# Fitting two helices to a Mesorhizobium nucleotidyltransferase domain

How do you bury greasy side chains without stranding the polar groups beside them? That was the problem posed by this site on a nucleotidyltransferase domain-containing protein from an unclassified Mesorhizobium, where aromatic rings lay among charges and exposed backbone. Every structure and binding outcome here was computed, and none was measured.

Target: MQSTAHFSLKNQIPTEPLRELLSHFHSIKSAFVYGSVAKGTDTERSDIDLMVVGDNLNLSELYSAAQNAELRLGRKVSPTFLSPEEWQRKASQKGSFVRKVSTLPKIFLIGSEKDLQAWASKN

Starting binder, 73 residues: PEKEIIKILINALRSMKRWLFRLLLIIDRRRRRDGRDGRGDERYERYERIIERMFRRIEYYYFQLLDAENENN

The two are predicted to dock like this:
């Protein structure tokens, strides 16, 4: 009983404030955490690496949301913004960082892996 | 040596993105206070566009550095 509750708390905390705050932005097509947090190798001092894919993103409002998430999490959020076209182009470039991220673990806050694959295969 | 320089530049650009982000928040807060009468909005919008343009330039080079780091690993 105590072990189950303790185990559940260990696995959830870093992403829920981000998911909640980002859910208000309909311009976001996909948003996911990558890097050490997504791999499960993070420390309390690790940045939360966030990728946000969408068209016509309101950077001022998105940064405000990221800052609110930072305050609630006590951890830095490091967002990067791409359009779906930019994601498609970079994911198709051999050796690119985005292509590497496309093959690595992700924690999706908005959308899914299927959305990313659909854009990457569009010529 | 080259790998170390790329890493230093990546970290520097991450920091620059962060303080540009804070500038956008400061301008946004200022606009909300002053914008009740509407006449201050154009100046703040111009500053926001400048900062967003700088941010996009930094992101461009940031991805180039990340690509270079990835190719070396």

The binder's first helix lay mainly along the target helix carrying Tyr63, while its second crossed the Thr80 strand toward Phe97. Each candidate mutated the binder, starting from the running best.

## Along the two helices

Changing glutamate 52 to aspartate and asparagine 70 to glutamine lowered the estimated affinity. Glu52 had rested against the target's Leu59, and Asn70 had hydrogen-bonded to its Lys100 and the Gly95 and Ser96 backbone. The variant could not be placed reliably, leaving the cause unclear.

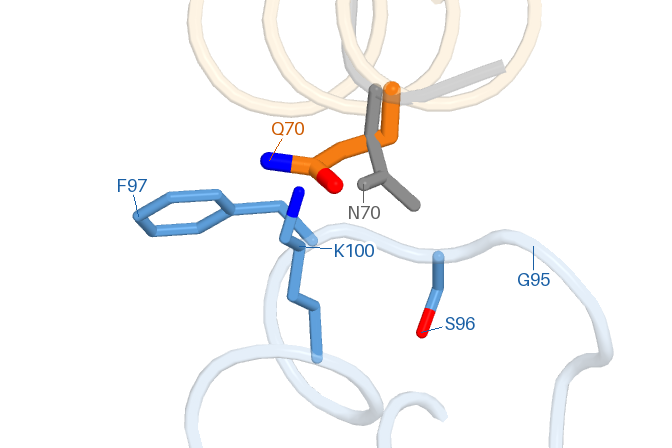
Asparagine 70 to glutamine, overlaid on the earlier pose near Gly95, Ser96 and Lys100, with the old side chain gray, the new orange and target residues blue. These views use one predicted model apiece and draw its polar contacts as dashes; the text counts only contacts that most of the models share.

Leucine 25 to valine with glutamate 59 to glutamine probably made a better binder. The smaller valine kept the target's Tyr63 and Gln67 but released Ser64, while Gln59 preserved a hydrogen bond to its Phe81 backbone. Binder Phe21 also reached the target's Glu70 and Pro79, suggesting closer seating. Both mutations were carried forward.

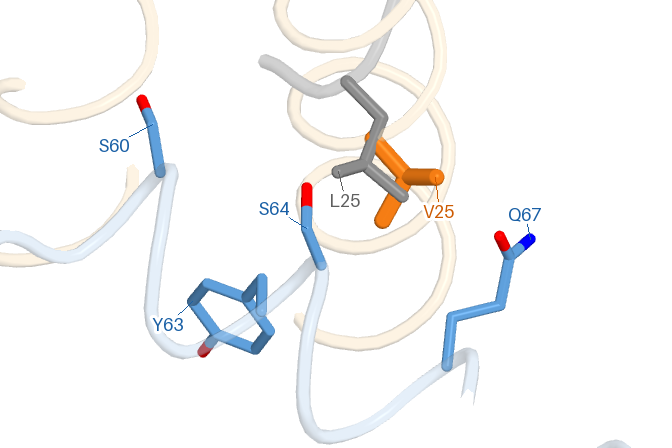
Leucine 25 to valine beside target Tyr63, Ser64 and Gln67.

Together, arginine 18, phenylalanine 21 and glutamate 48, each changed to glutamine, decreased predicted affinity. Position 18 traded its salt bridge with the target's Glu70 for a hydrogen bond to Asp47, and position 21 stopped packing against Ala66, Gln67 and Pro79. New hydrogen bonds from Gln21 to target Glu70 and Gln48 to Ser60 apparently could not compensate.

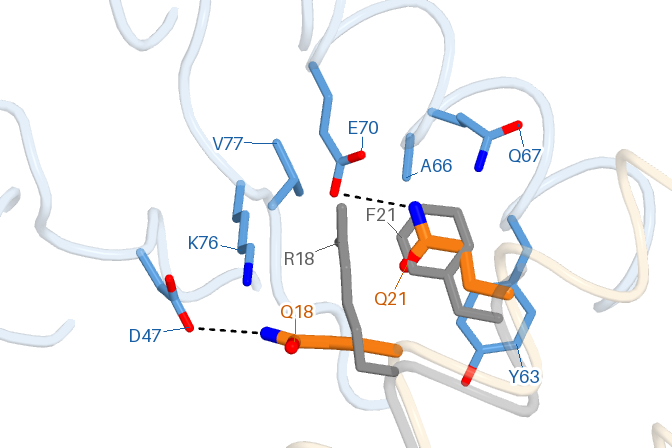
Phenylalanine 21 and arginine 18 to glutamine near target Tyr63, Glu70 and Lys76.

## Around the Phe97 loop

By the model's reckoning, glutamate 48 to asparagine with aspartate 67 to glutamine gave a much weaker binder. Position 48 only grazed the target's Ser60 either way, but position 67 lost its hydrogen bond to the Phe97 backbone. Carboxylates are strong acceptors for backbone NH groups, making the lost acid the likelier cause.

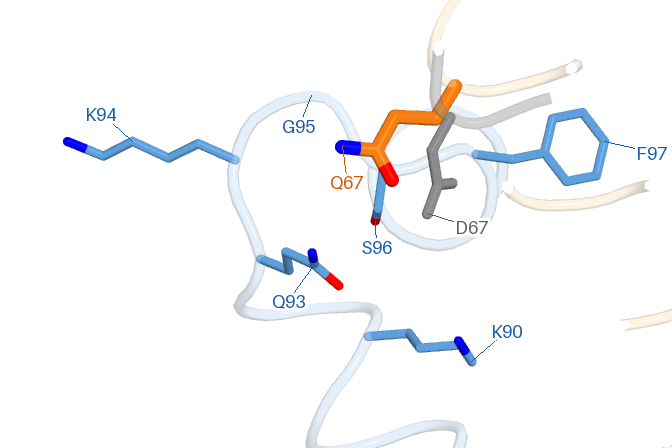
Aspartate 67 to glutamine beside target Ser96 and Phe97.

With lysine 17 to glutamate, leucine 66 to isoleucine and aspartate 67 to serine, the binder was expected to grip far more loosely. Lys17 had hydrogen-bonded to the target's Thr80, and the other two had engaged Phe97. No dependable pose emerged, though removing the acid at 67 was again a suspect.

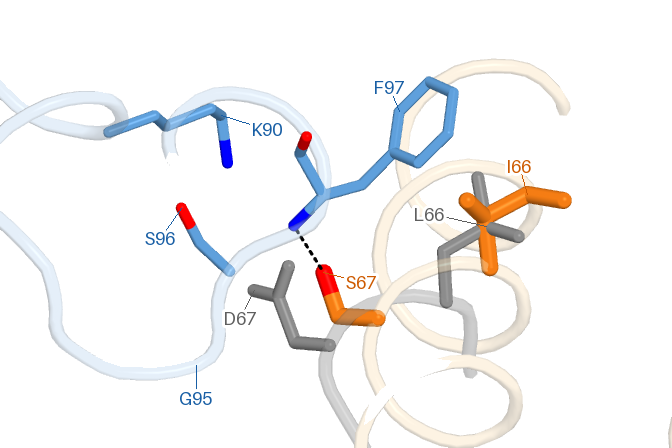
Aspartate 67 to serine and leucine 66 to isoleucine near target Ser96 and Phe97.

## The Tyr63 face and its surroundings

Aspartate 28 to asparagine, glycine 40 to lysine and phenylalanine 55 to leucine together were predicted to bind far better. Asn28 kept a hydrogen bond to the target's Ser64 and added one to Glu61, which an aspartate would tend to repel. Leu55 retained target Tyr63 but gave up Leu59 and Phe81, and Lys40 made no lasting contact. Charge relief was a plausible but unisolated explanation, and all three entered the running best.

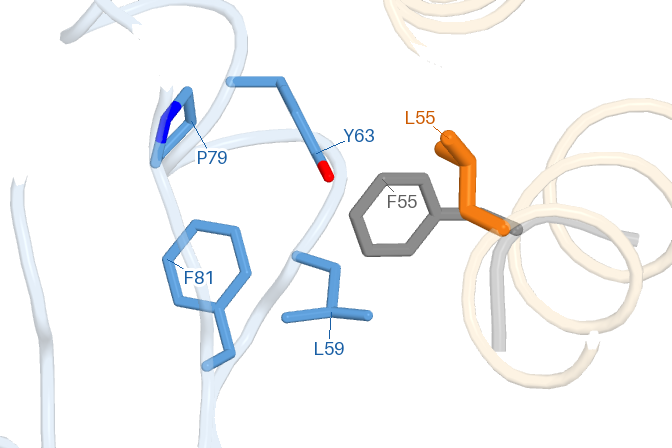
Phenylalanine 55 to leucine among target Leu59, Tyr63 and Phe81.

Arginine 56 to lysine with aspartate 67 to glutamate left estimated affinity close to the running best. Position 56, previously just brushing the target's Leu59, reached Glu86 and the Phe81 backbone, though binder Arg14 lost its salt bridge to Asp49. Glu67 preserved the bond to the target's Phe97 backbone, suggesting that charge mattered more than length. Neither mutation was kept.

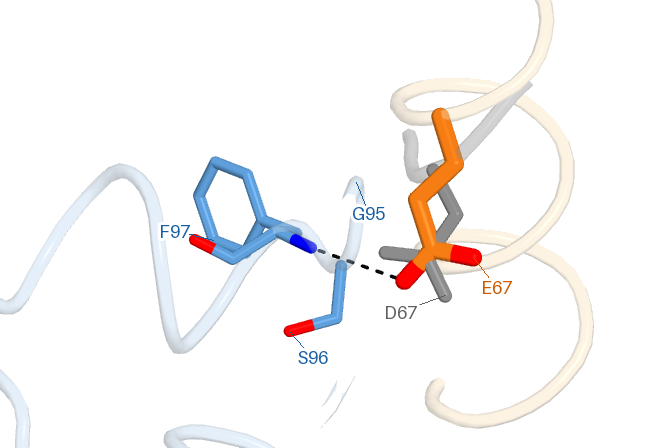
Aspartate 67 to glutamate beside target Ser96 and Phe97.

Changing phenylalanine 21 and asparagine 28 to tyrosine was probably neutral in the model and was not retained. Tyr21 kept much of the ring's packing and hydrogen-bonded to the target's Glu70 and Gln67 backbone. Tyr28 swapped hydrogen bonds to target Glu61 and Ser64 for packing, while binder Arg32 lost its salt bridge to Glu61. Gains and losses may have cancelled.

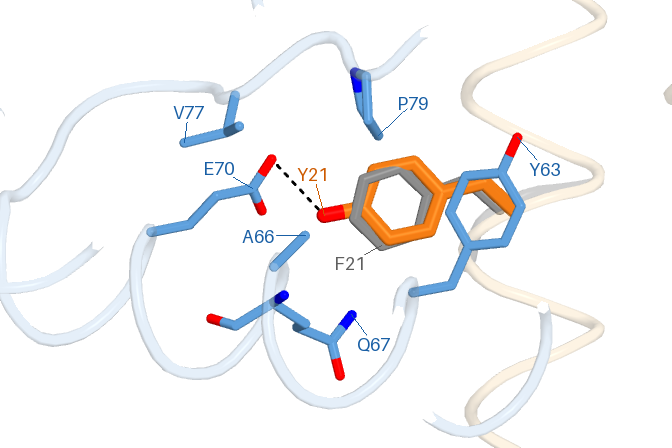
Phenylalanine 21 to tyrosine near target Tyr63, Gln67, Glu70 and Pro79.

## Beside the Thr80 strand

Arginine 32 to lysine with phenylalanine 63 to leucine increased predicted affinity and became the running best. Lys32 maintained the salt bridge with the target's Glu61. Leu63 still touched target Thr80 and Lys90, but no longer Leu82, Phe97 or Val98. These contacts did not explain the gain, though the ring may have been too bulky.

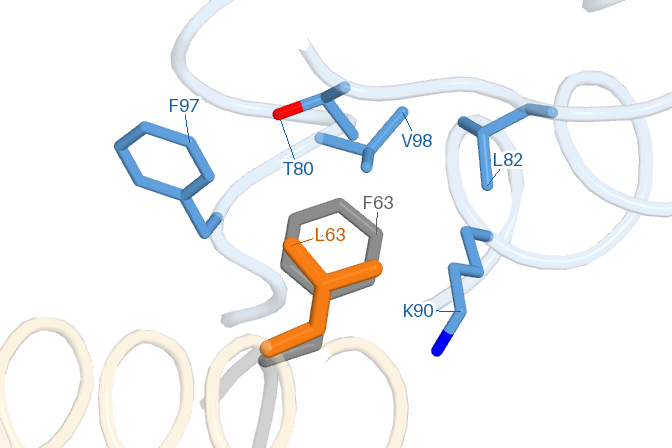
Phenylalanine 63 to leucine among target Thr80, Leu82, Lys90 and Phe97.

Lysine 17 to arginine with phenylalanine 21 to glutamine produced a far weaker binder by the model's estimate. Both residues at 17 merely skimmed the target around Pro79. Gln21 held only the target's Tyr63, losing Ala66, Gln67, Glu70 and Pro79, which again suggested that this patch needed a broad ring.

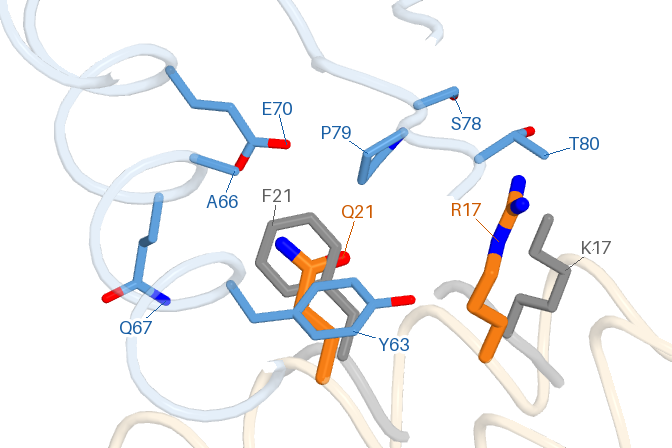
Phenylalanine 21 to glutamine and lysine 17 to arginine near target Tyr63, Gln67 and Pro79.

## The interface margins

After tyrosine 62 to tryptophan and glutamate 71 to glutamine, the expected grip was about as tight as before. Trp62 just reached the target's Thr80, where tyrosine had no steady partner, and position 71 still leaned on Gly95, apparently without needing charge. The running best stood.

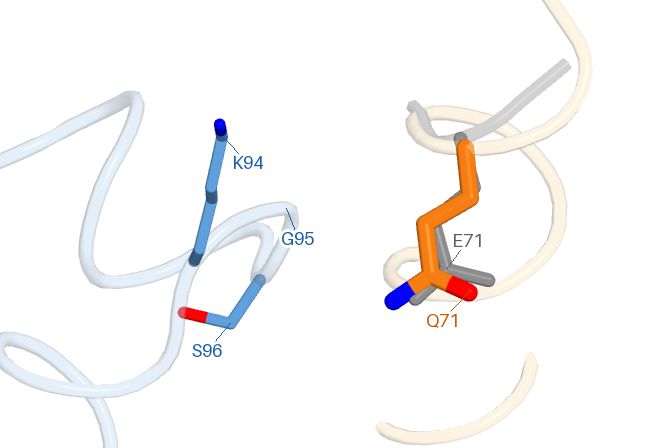
Glutamate 71 to glutamine beside target Gly95.

Lysine 17 to arginine, valine 25 to isoleucine and asparagine 28 to aspartate were predicted to bind far worse. Arg17 gained a bond to the target's Pro79 backbone, but Ile25 lost Tyr63 and Gln67, and Asp28 let go of Ser60 and Glu61. Binder Phe21 also lost packing, so repulsion from Glu61 and altered bulk may have unseated the helix.

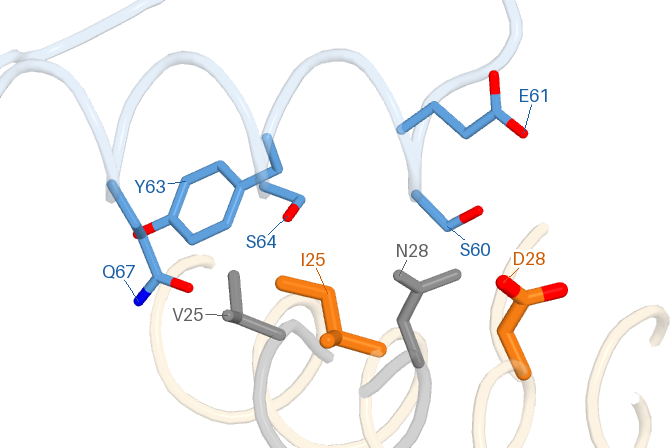
Valine 25 to isoleucine and asparagine 28 to aspartate near target Glu61, Tyr63 and Ser64.

Estimated affinity stayed near the running best with arginine 36 to glycine, asparagine 70 to valine and glutamate 71 to glutamine, so none was adopted. Position 36 remained unengaged. Val70 replaced hydrogen bonds to the target's Gly95 and Ser96 backbone with packing on Gly95 and Phe97, while Gln71 bonded to the Gly95 backbone, perhaps compensating.

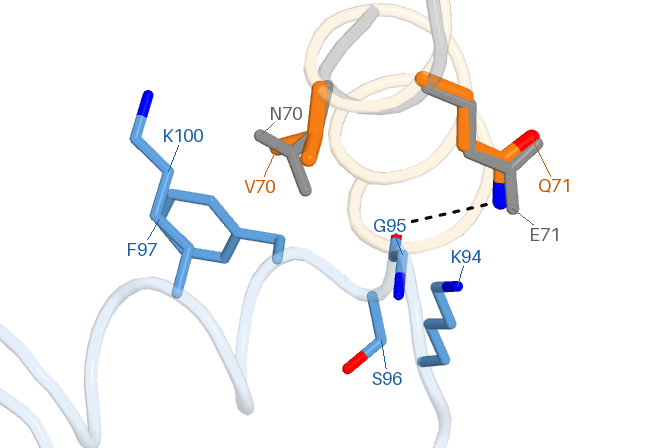
Asparagine 70 to valine and glutamate 71 to glutamine near target Gly95, Ser96 and Phe97.

Tyrosine 62 to tryptophan with leucine 66 to glutamate was probably neutral for predicted binding. The previously unengaged position 62 now met the target's Phe97. Glu66 touched that ring as leucine had, presumably through its carbon stem. The pair was set aside.

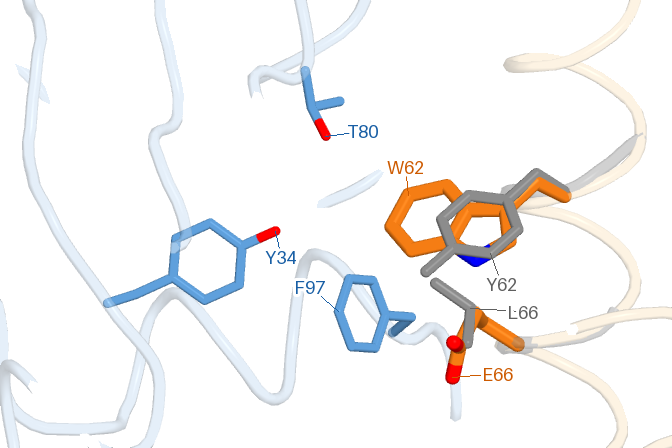
Tyrosine 62 to tryptophan and leucine 66 to glutamate near target Phe97.

Glutamate 48 to valine with glutamate 71 to glutamine did not appreciably alter computed affinity, and the running best remained. Position 48 still grazed the target's Ser60 and position 71 still rested on Gly95, so neither charge seemed necessary.

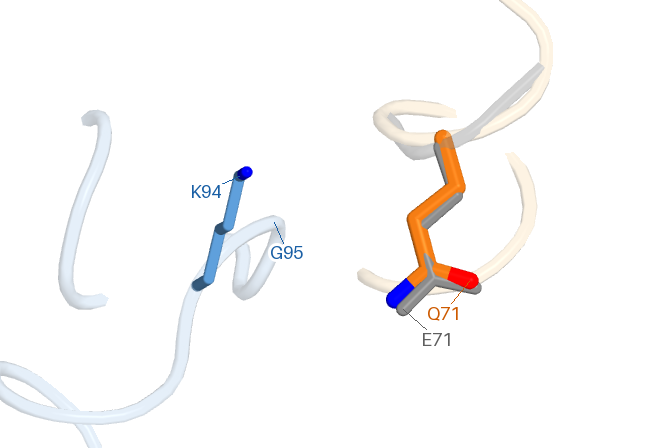
Glutamate 71 to glutamine near target Lys94 and Gly95.

## Between Tyr63 and Phe81

The model judged leucine 55 to threonine with glutamine 59 to leucine a much weaker binder. Threonine offered less nonpolar surface for the target's Tyr63, and leucine's side chain could not reproduce glutamine's hydrogen bond to the Phe81 backbone. With no trustworthy pose, both explanations remained inferences.

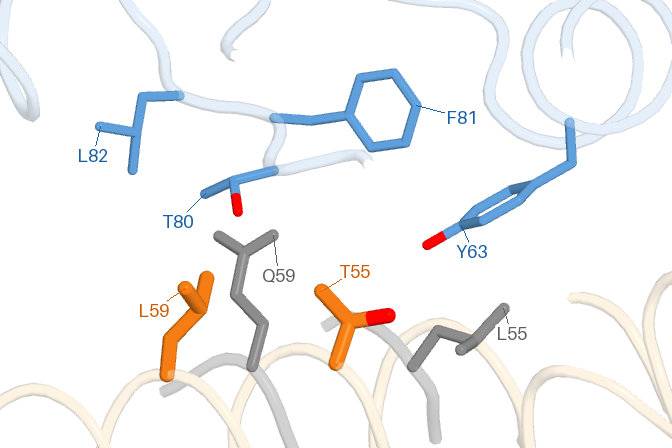
Glutamine 59 to leucine and leucine 55 to threonine, overlaid on the earlier pose near target Tyr63, Thr80 and Phe81.

## What the site asks of a binder

The overall best carried Val25, Asn28, Lys32, Lys40, Leu55, Gln59 and Leu63. It had a confidently modelled interface and was predicted to bind far better than the start.

Final binder: PEKEIIKILINALRSMKRWLFRLLVIINRRRKRDGRDGRKDERYERYERIIERMLRRIQYYYLQLLDAENENN

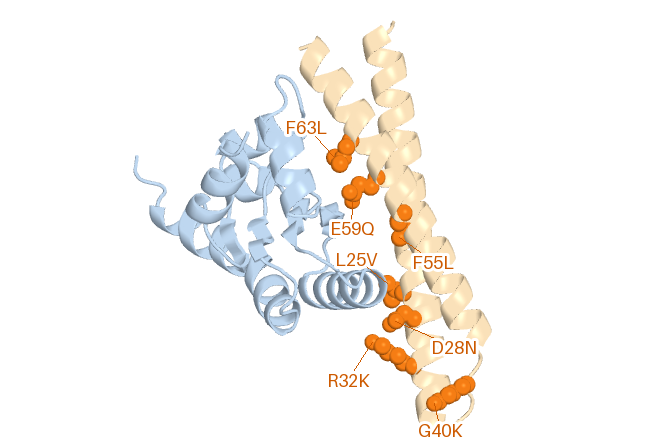
The final complex, with the target pale blue, the binder pale orange and side chains changed from the start as orange spheres.

The predictions favored an aromatic ring at binder position 21, with modest hydrophobic side chains at 25 and 55, around the target's Tyr63, and leucine at 63 near its Thr80. They favored positive charges at binder positions 18 and 32 facing the target's Glu70 and Glu61, with a neutral residue at 28. The target's exposed backbone suited glutamine at 59 for Phe81 and an acid at 67 for Phe97.

Binder positions 48, 62 and 71 looked permissive. The predictions argued against glutamine at 21, an acid at 28, losing the acid at 67, replacing Lys17, or pairing threonine at 55 with leucine at 59. Because mutations always came in groups, each single-position preference remained an inference.